A phenylalanine sat in a loop of ClpS, the bacterial ATP-dependent Clp protease adapter protein, with three side chains of the starting nanobody gathered around it.

The target sequence: MSIKDLTIEKTKTRLKEPKKYKVVMYNDDFTPMDFVVYILVNIFRKKHDDATNIMMKVHKEGSAVVGTYSYDIAVTKVEKANFLAKEEGFPFKIKVQEA

The starting nanobody: QVQLVESGGGLVQAGDSLRLSCAASGRTSNILPMGWFRQAPGKERERVASITLRRGRTDYADSVKGRFTISRDNAKRTLYLQMNTLKPEDTAVYYCAAGDTDGTTYWGQGTQVTVSS

Folding the sequences together gives this model.
């Protein structure tokens, strides 16, 4: 294997980055604001100020991007959030979308 | 596909009590919470009280805490709002609402509550 072949292989590996996915949260009429902040802080690891800003954007604009993650991480966080909302009985809606 | 019918509104004096009722019918299997909202003239509709059907968790607007009580009779599929110590500021059209699992909200036609001083 030549040094040129090793360089090409490394370049291809570095250019092949994992696809990113965004997590989008949607507004509804029933889910309490403190539950939304709780989800954003504890599942999505937002600082409280950032969580409040995202919550207010969801309320004002109907939806907001929570963050961008690899597929497996985005799905895991969304499933955990939806599970907690279902246990409380809220019509909370949060989805994974291709970035 | 869900029908909500409010009753119990009317004209009362400050300090009086009223009890609102909301009968739910149709396909209610996907309903998660129910609640009462109100809209005064020239204002946006606001949530007054809500209750989750699974755990009975209640939530109240600060302006009505300690005066209003939301409750539900699951056997009758009826939601109630007991309104005590009514104030003129409580004057509004009151709407029963139900939240579907898909985030859709079903609304009743509304019942007028007028509180005179």
């Amino acid at each position: 294997m030549s040094i040129k072949d090793l360089t090409i292989e490394k370049t291809k590996t570095r250019l092949k980055e994992p696809k990113k996915y965004k997590v989008v949260m949607y507004n509804d009429d029933f889910t309490p604001m403190d539950f939304v902040v709780y989800i954003l802080v504890n599942i999505f690891r937002k600082k409280h100020d950032d969580a409040t800003n995202i919550m207010m954007k969801v309320h004002k604009e109907g939806s907001a991007v929570v963050g961008t993650y690899s597929y497996d991480i985005a799905v895991t966080k969304v499933e955990k959030a939806n599970f907690l909302a279902k246990e409380e009985g809220f019509p909370f809606k949060i989805k994974v979308q291709e970035a | 596909q869900v029908q909500l019918v409010e009753s119990g509104g009317g004209l009362v004096q400050a300090g009086d009590s009223l009890r609102l009722s909301c009968a739910a019918s149709g396909r209610t299997s996907n309903i998660l919470p129910m609640g009462w909202f109100r809209q005064a003239p020239g204002k946006e509709r606001e949530r007054v009280a809500s209750i989750t059907l699974r755990r009975g968790r209640t939530d109240y607007a600060d302006s009505v805490k300690g005066r209003f009580t939301i409750s539900r009779d699951n056997a009758k599929r009826t939601l109630y709002l007991q309104m005590n110590t009514l104030k003129p500021e409580d004057t509004a059209v009151y709407y029963c609402a139900a939240g579907d699992t898909d985030g859709t909200t079903y609304w009743g036609q509304g019942t007028q509550v007028t509180v005179s001083s």

Every structure here came from a model, and every effect on binding was computed rather than measured. Residues are numbered sequentially along each chain, not by an antibody scheme.

That phenylalanine, Phe30, formed a hydrophobic patch with the target's Phe90 and Pro91, bordered by the acidic Asp29, Asp34, Glu87 and Glu88. Each variant was made from the best design so far, the incumbent.

## Variant 1: R55K and D100S

In CDR2, the binder's Arg55 formed salt bridges with the target's Glu87 and Glu88 and hydrogen-bonded to the Glu87 backbone. In CDR3, Asp100 grazed the target's Pro91. When R55K and D100S were introduced, predicted binding improved, and this became the incumbent.

Lys55 kept only the Glu88 bridge, Ser100 still grazed Pro91, and the binder's Ser50 settled against Phe30. Shedding a negative charge near an acidic site may have helped, but neither mutation was tested alone.

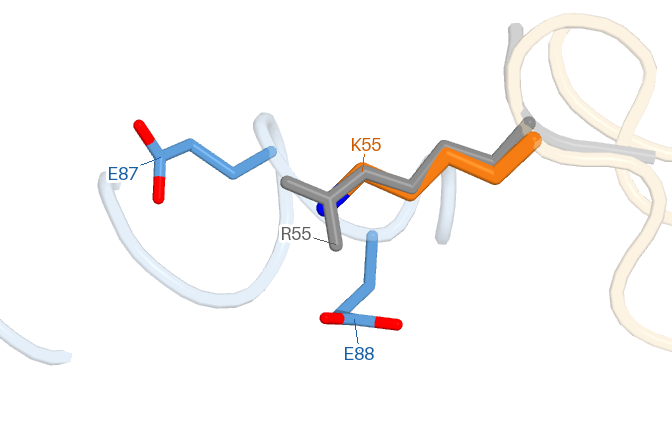
R55K beside Glu87 and Glu88, with the old side chain gray, the new one orange and target residues blue. Each close-up shows one of several predicted models, with close polar atoms joined by dashes; the description keeps to bonds found in a majority of the models.

## Variant 2: G99L and T105S

In CDR3, Gly99 brushed the target's Phe30, and Thr105 hydrogen-bonded to its Asp29. With G99L and T105S, computed binding went down sharply. No reliable pose emerged, though leucine may have crowded a spot that suited glycine.

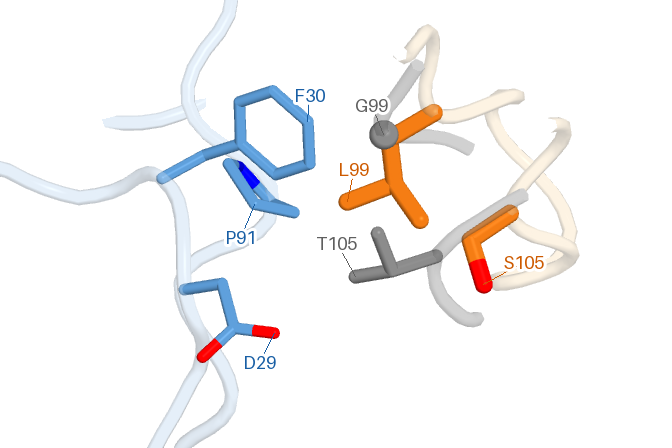
G99L and T105S with the target's Asp29, Phe30 and Pro91.

## Variant 3: P33S and R57I

Pro33 in CDR1 rested on the target's Phe30 and Pro91, while the binder's Arg57 bridged to Asp34 and Glu88 and leaned on Phe90. After P33S and R57I, predicted affinity was much lower.

Ser33 kept Phe30 and hydrogen-bonded to the target's Gly89 backbone but lost Pro91, and Ile57 touched only Glu88. The new contacts probably could not repay the lost salt bridges and hydrophobic cover.

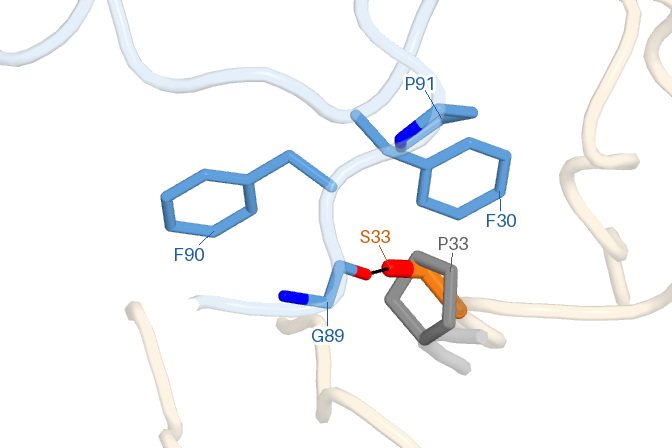
P33S with the target's Phe30, Gly89, Phe90 and Pro91.

## Variant 4: P33I and G103Y

The binder's Pro33 lay against Phe30 and Pro91, and Gly103 in CDR3 scarcely reached the target's Pro91 and Lys93. Against the incumbent, P33I and G103Y were predicted to make a better binder, and both were carried forward.

Ile33 spanned Phe30, Phe90 and Pro91, while Tyr103 packed against Pro91 and Lys93. Both plausibly buried more nonpolar surface, so the credit belonged to the pair.

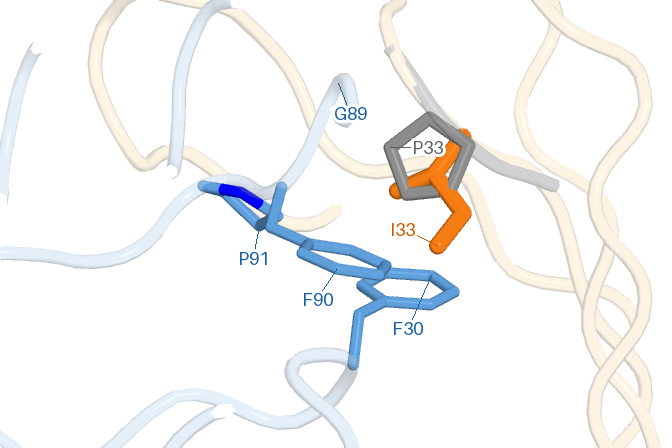
P33I with the target's Phe30, Gly89, Phe90 and Pro91.

## Variant 5: A97F and A98Q

Ala97 and Ala98, at the base of CDR3, only skimmed the target's Phe30. When A97F and A98Q entered the incumbent, modelled binding declined steeply. The complex could not be placed with confidence, perhaps because the larger side chains lacked room.

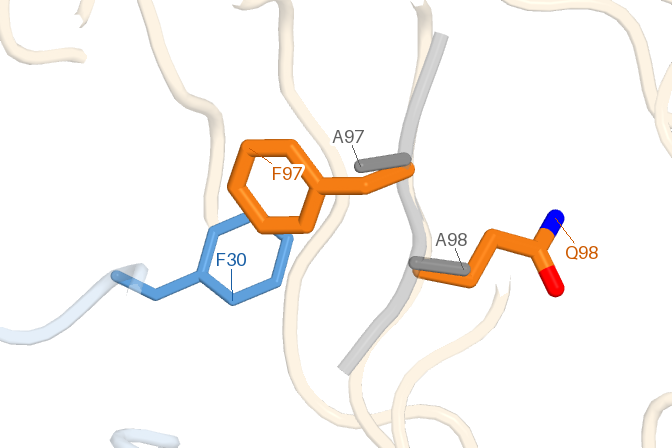
A97F and A98Q laid onto the incumbent's pose, near the target's Phe30.

## Variant 6: T52W and R57H

Thr52 and Arg57 in CDR2 both touched the target's Phe90, and Arg57 paired with its Asp34. With T52W and R57H, predicted binding went far down. There was no dependable pose to inspect. Tryptophan may have been too bulky, and the shorter, mostly neutral histidine would be a poor partner for aspartate.

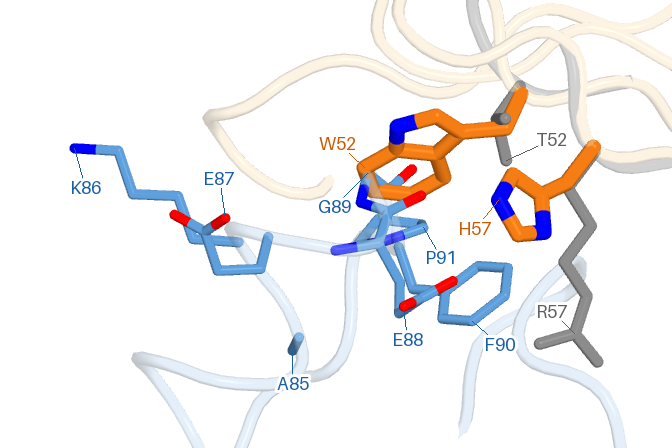
T52W and R57H laid onto the incumbent's pose, beside the target's Ala85 through Pro91.

## Variant 7: I33P and Y103T

The binder's Ile33 covered Phe30, Phe90 and Pro91, and its Tyr103 lay on Pro91 and Lys93. After I33P and Y103T, expected affinity was much lower, and the pose was uncertain. Proline had been tolerated alongside Gly103, so its return alone seemed unlikely to explain the lost pose.

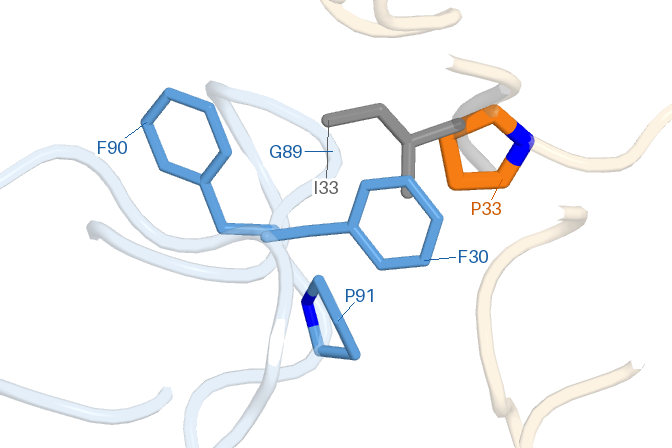
I33P laid onto the incumbent's pose, with the target's Phe30, Phe90 and Pro91.

## Variant 8: A97K and Y103Q

The binder's Ala97 sat at the edge of Phe30, while its Tyr103 covered Pro91 and Lys93. A97K and Y103Q were predicted to leave a far poorer binder than the incumbent.

Lys97 reached Phe30 and formed a salt bridge with Asp29, but Thr105 lost its hydrogen bond to that aspartate. Gln103 retained only Lys93. The lysine may simply have traded one interaction for another while Pro91 lost cover.

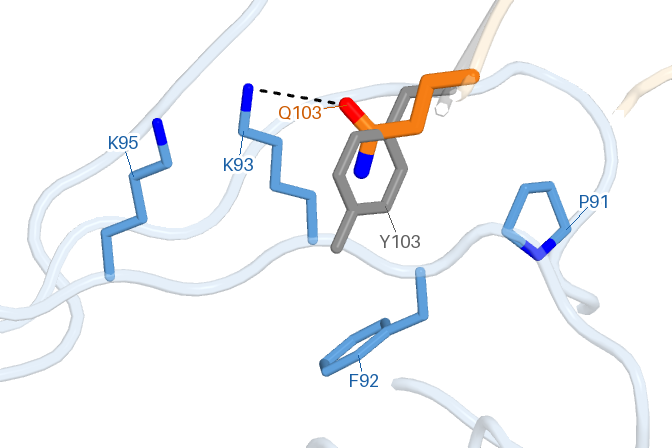
Y103Q with the target's Pro91, Phe92, Lys93 and Lys95.

## Variant 9: I33P and Y103I

The binder's Ile33 and Tyr103 together covered the hydrophobic patch and Lys93. When I33P and Y103I were introduced, computed binding declined sharply, and no trustworthy pose remained. Keeping position 103 hydrophobic was apparently not enough with proline at 33.

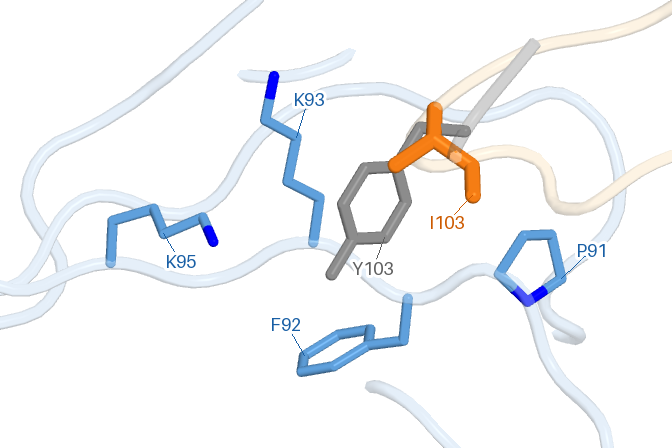
Y103I laid onto the incumbent's pose, with the target's Pro91 and Lys93.

## Variant 10: R57Y and Y103M

The binder's Arg57 engaged Asp34 and Phe90, and its Tyr103 met Pro91 and Lys93. With R57Y and Y103M, predicted binding fell a long way.

Tyr57 merely brushed Glu88, while Met103 left Pro91 and lay against the target's Tyr26, Asp28 and Lys93. The binder's Lys55 also lost its bridge to Glu88, suggesting that CDR2 had loosened from the acidic rim.

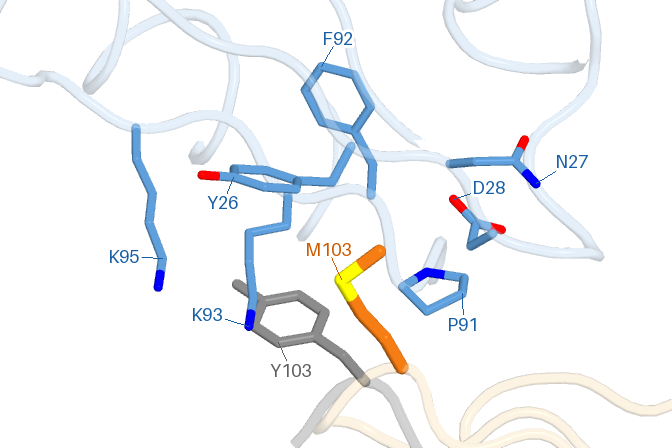
Y103M with the target's Tyr26, Asp28, Pro91 and Lys93.

## Variant 11: T52I and T105R

The binder's Thr52 rested on Phe90, and its Thr105 hydrogen-bonded to Asp29. After T52I and T105R, modelled affinity was far lower.

Ile52 contacted Glu88, Gly89 and Phe90, and Arg105 touched Asp28 and bridged to Asp29. Elsewhere, however, the binder's Leu32 lost Gly89, Ile33 lost Phe90, and Arg57 lost its Asp34 bridge. The larger side chains may have made their contacts at the expense of others.

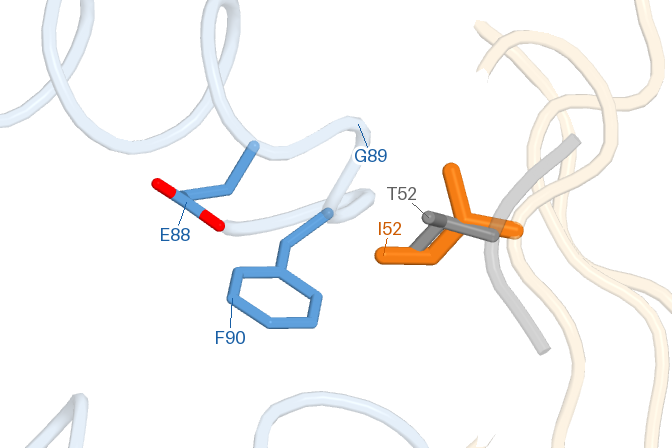
T52I with the target's Glu88, Gly89 and Phe90.

## Variant 12: T52L and Y103I

The binder's Thr52 met Phe90, and its Tyr103 met Pro91 and Lys93. Against the incumbent, T52L and Y103I were predicted to give a poorer binder.

Leu52 lay on Gly89 and Phe90, and Ile103 on Asp28, Pro91 and Lys93. Ile33 again lost Phe90, and both Lys55 and Arg57 lost their salt bridges. As with tryptophan and isoleucine, extra bulk at 52 may have disturbed the surrounding fit.

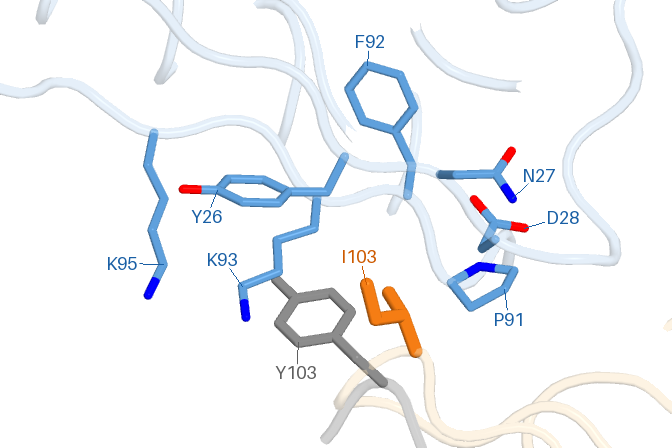
Y103I with the target's Asp28, Pro91 and Lys93.

## Variant 13: L32F and A98L

Leu32 in CDR1 sat on the target's Gly89 and Pro91, and the binder's Ala98 grazed Phe30. When L32F and A98L were introduced, predicted binding declined greatly.

Phe32 kept leucine's partners and added Phe90, while Leu98 still hardly reached Phe30. The contacts did not explain the drop.

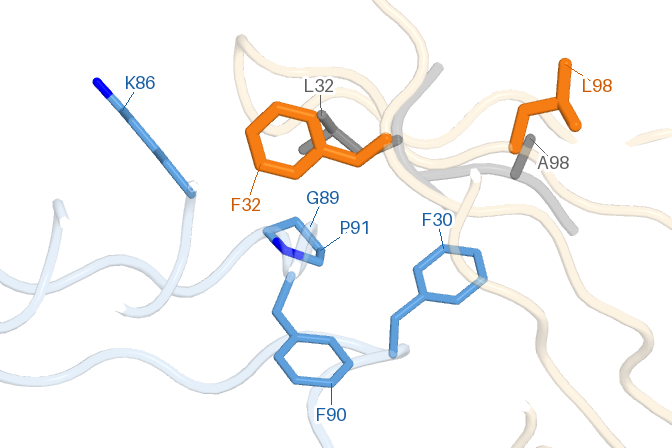
L32F and A98L with the target's Phe30, Gly89, Phe90 and Pro91.

## Variant 14: Y103H and T105V

In CDR3, Tyr103 covered the target's Pro91 and Lys93, and Thr105 bonded to its Asp29. With Y103H and T105V, computed binding went down.

His103 kept Lys93 and hydrogen-bonded to the Pro91 backbone. Val105 touched Phe30 but had no hydroxyl to offer Asp29, and the binder's Leu32 slipped off Pro91. The missing Asp29 bond and thinner packing on Pro91 were both plausible costs.

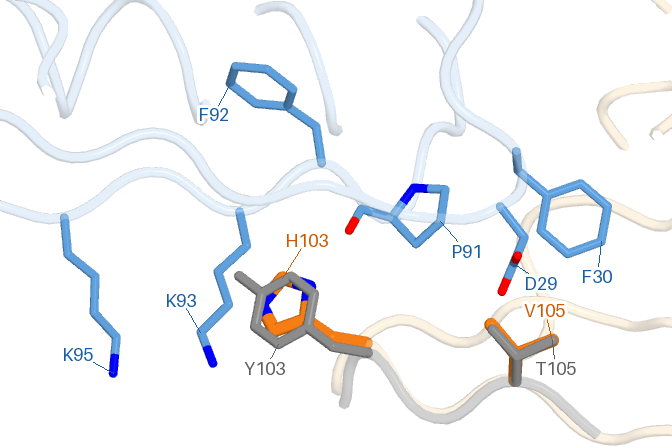
Y103H and T105V with the target's Asp29, Phe30, Pro91 and Lys93.

## Variant 15: L32V and Y103N

The binder's Leu32 touched Gly89 and Pro91, and its Tyr103 touched Pro91 and Lys93. After L32V and Y103N, predicted affinity was lower.

Val32 kept both partners, but Asn103 held only Lys93. As with glutamine, uncovering Pro91 may have contributed.

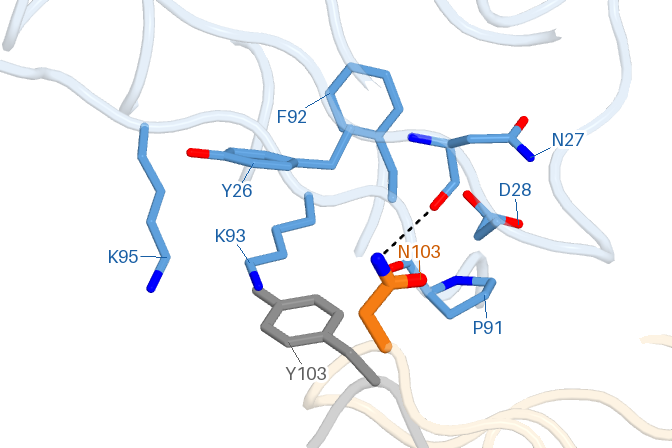
Y103N with the target's Asp28, Pro91 and Lys93.

## Variant 16: G35D and K55R

Gly35 in CDR1 lay just within reach of the target's Phe30, and the binder's Lys55 bridged to Glu88. G35D and K55R were predicted to leave a much poorer binder, with no convincing pose.

The starting design had accommodated Arg55, so the likelier culprit was Asp35, which would put a charge beside a hydrophobic ring.

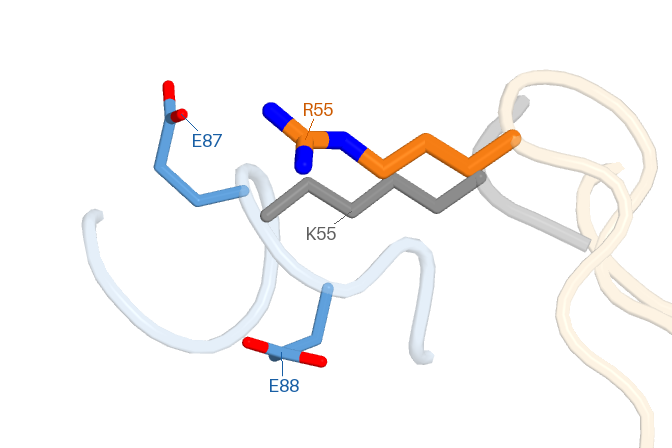
K55R with the target's Glu87 and Glu88.

## Variant 17: D59S and S100Y

Asp59 in CDR2 rested on the target's Pro32, near the like-charged Asp34, and the binder's Ser100 skimmed Pro91. When D59S and S100Y were introduced, modelled binding declined.

Ser59 only brushed Pro32, Tyr100 gained little on Pro91, and Arg57 lost both Asp34 and Phe90. Despite its apparent repulsion, Asp59 may have helped position Arg57.

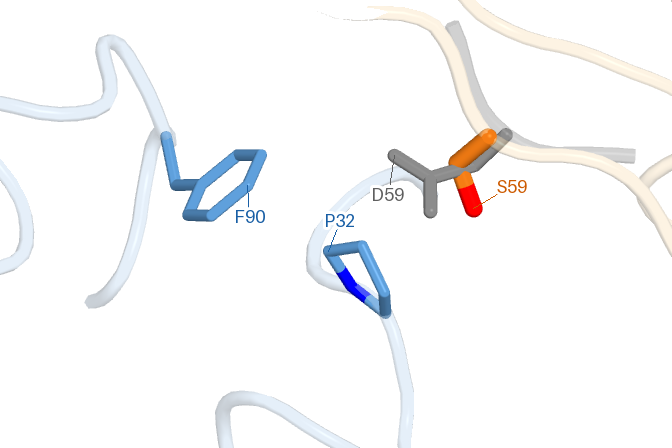
D59S with the target's Pro32 and Phe90.

## The final design

Variant 4 finished as the best design, carrying P33I, R55K, D100S and G103Y. It was predicted to bind far better than the start, through a confidently modelled interface.

Its sequence: QVQLVESGGGLVQAGDSLRLSCAASGRTSNILIMGWFRQAPGKERERVASITLRKGRTDYADSVKGRFTISRDNAKRTLYLQMNTLKPEDTAVYYCAAGSTDYTTYWGQGTQVTVSS

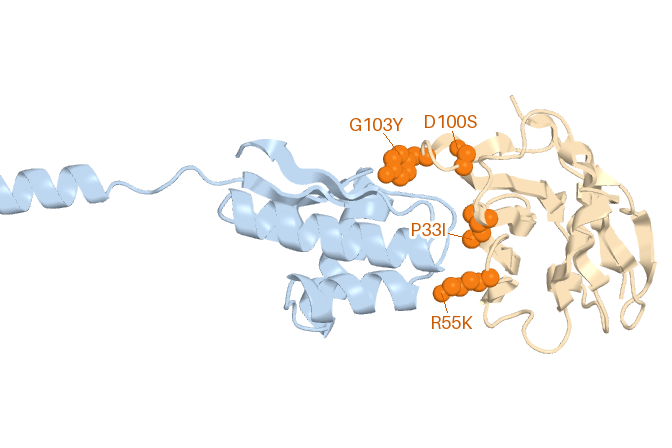
The whole final complex, with the target pale blue, the binder pale orange and side chains that differ from the start as orange spheres.

## What ClpS wanted from a binder

Because mutations came in pairs, preferences at single positions remained inferences. The predictions favored hydrophobic cover over the target's Phe30, Phe90 and Pro91, supplied by the binder's aliphatic Leu32 and Ile33 and its framework Phe37. An aromatic Tyr103 extended that cover from Pro91 to Lys93, and every variant that replaced it fared worse.

Around the patch, the predictions favored partners for the target's acids: positive side chains at binder positions 55 and 57 for Glu88 and Asp34, and threonine at 105 for Asp29. The binder's Glu44, Arg47 and Arg54 added hydrogen bonds to the target's His59 and the backbones of Phe30 and Glu87, respectively.

They disfavored variants that enlarged the binder's small residues at 35, 52 and 97 to 99, or replaced Arg57 or Asp59. Above all, they weighed against new contacts that came at the cost of existing packing and salt bridges.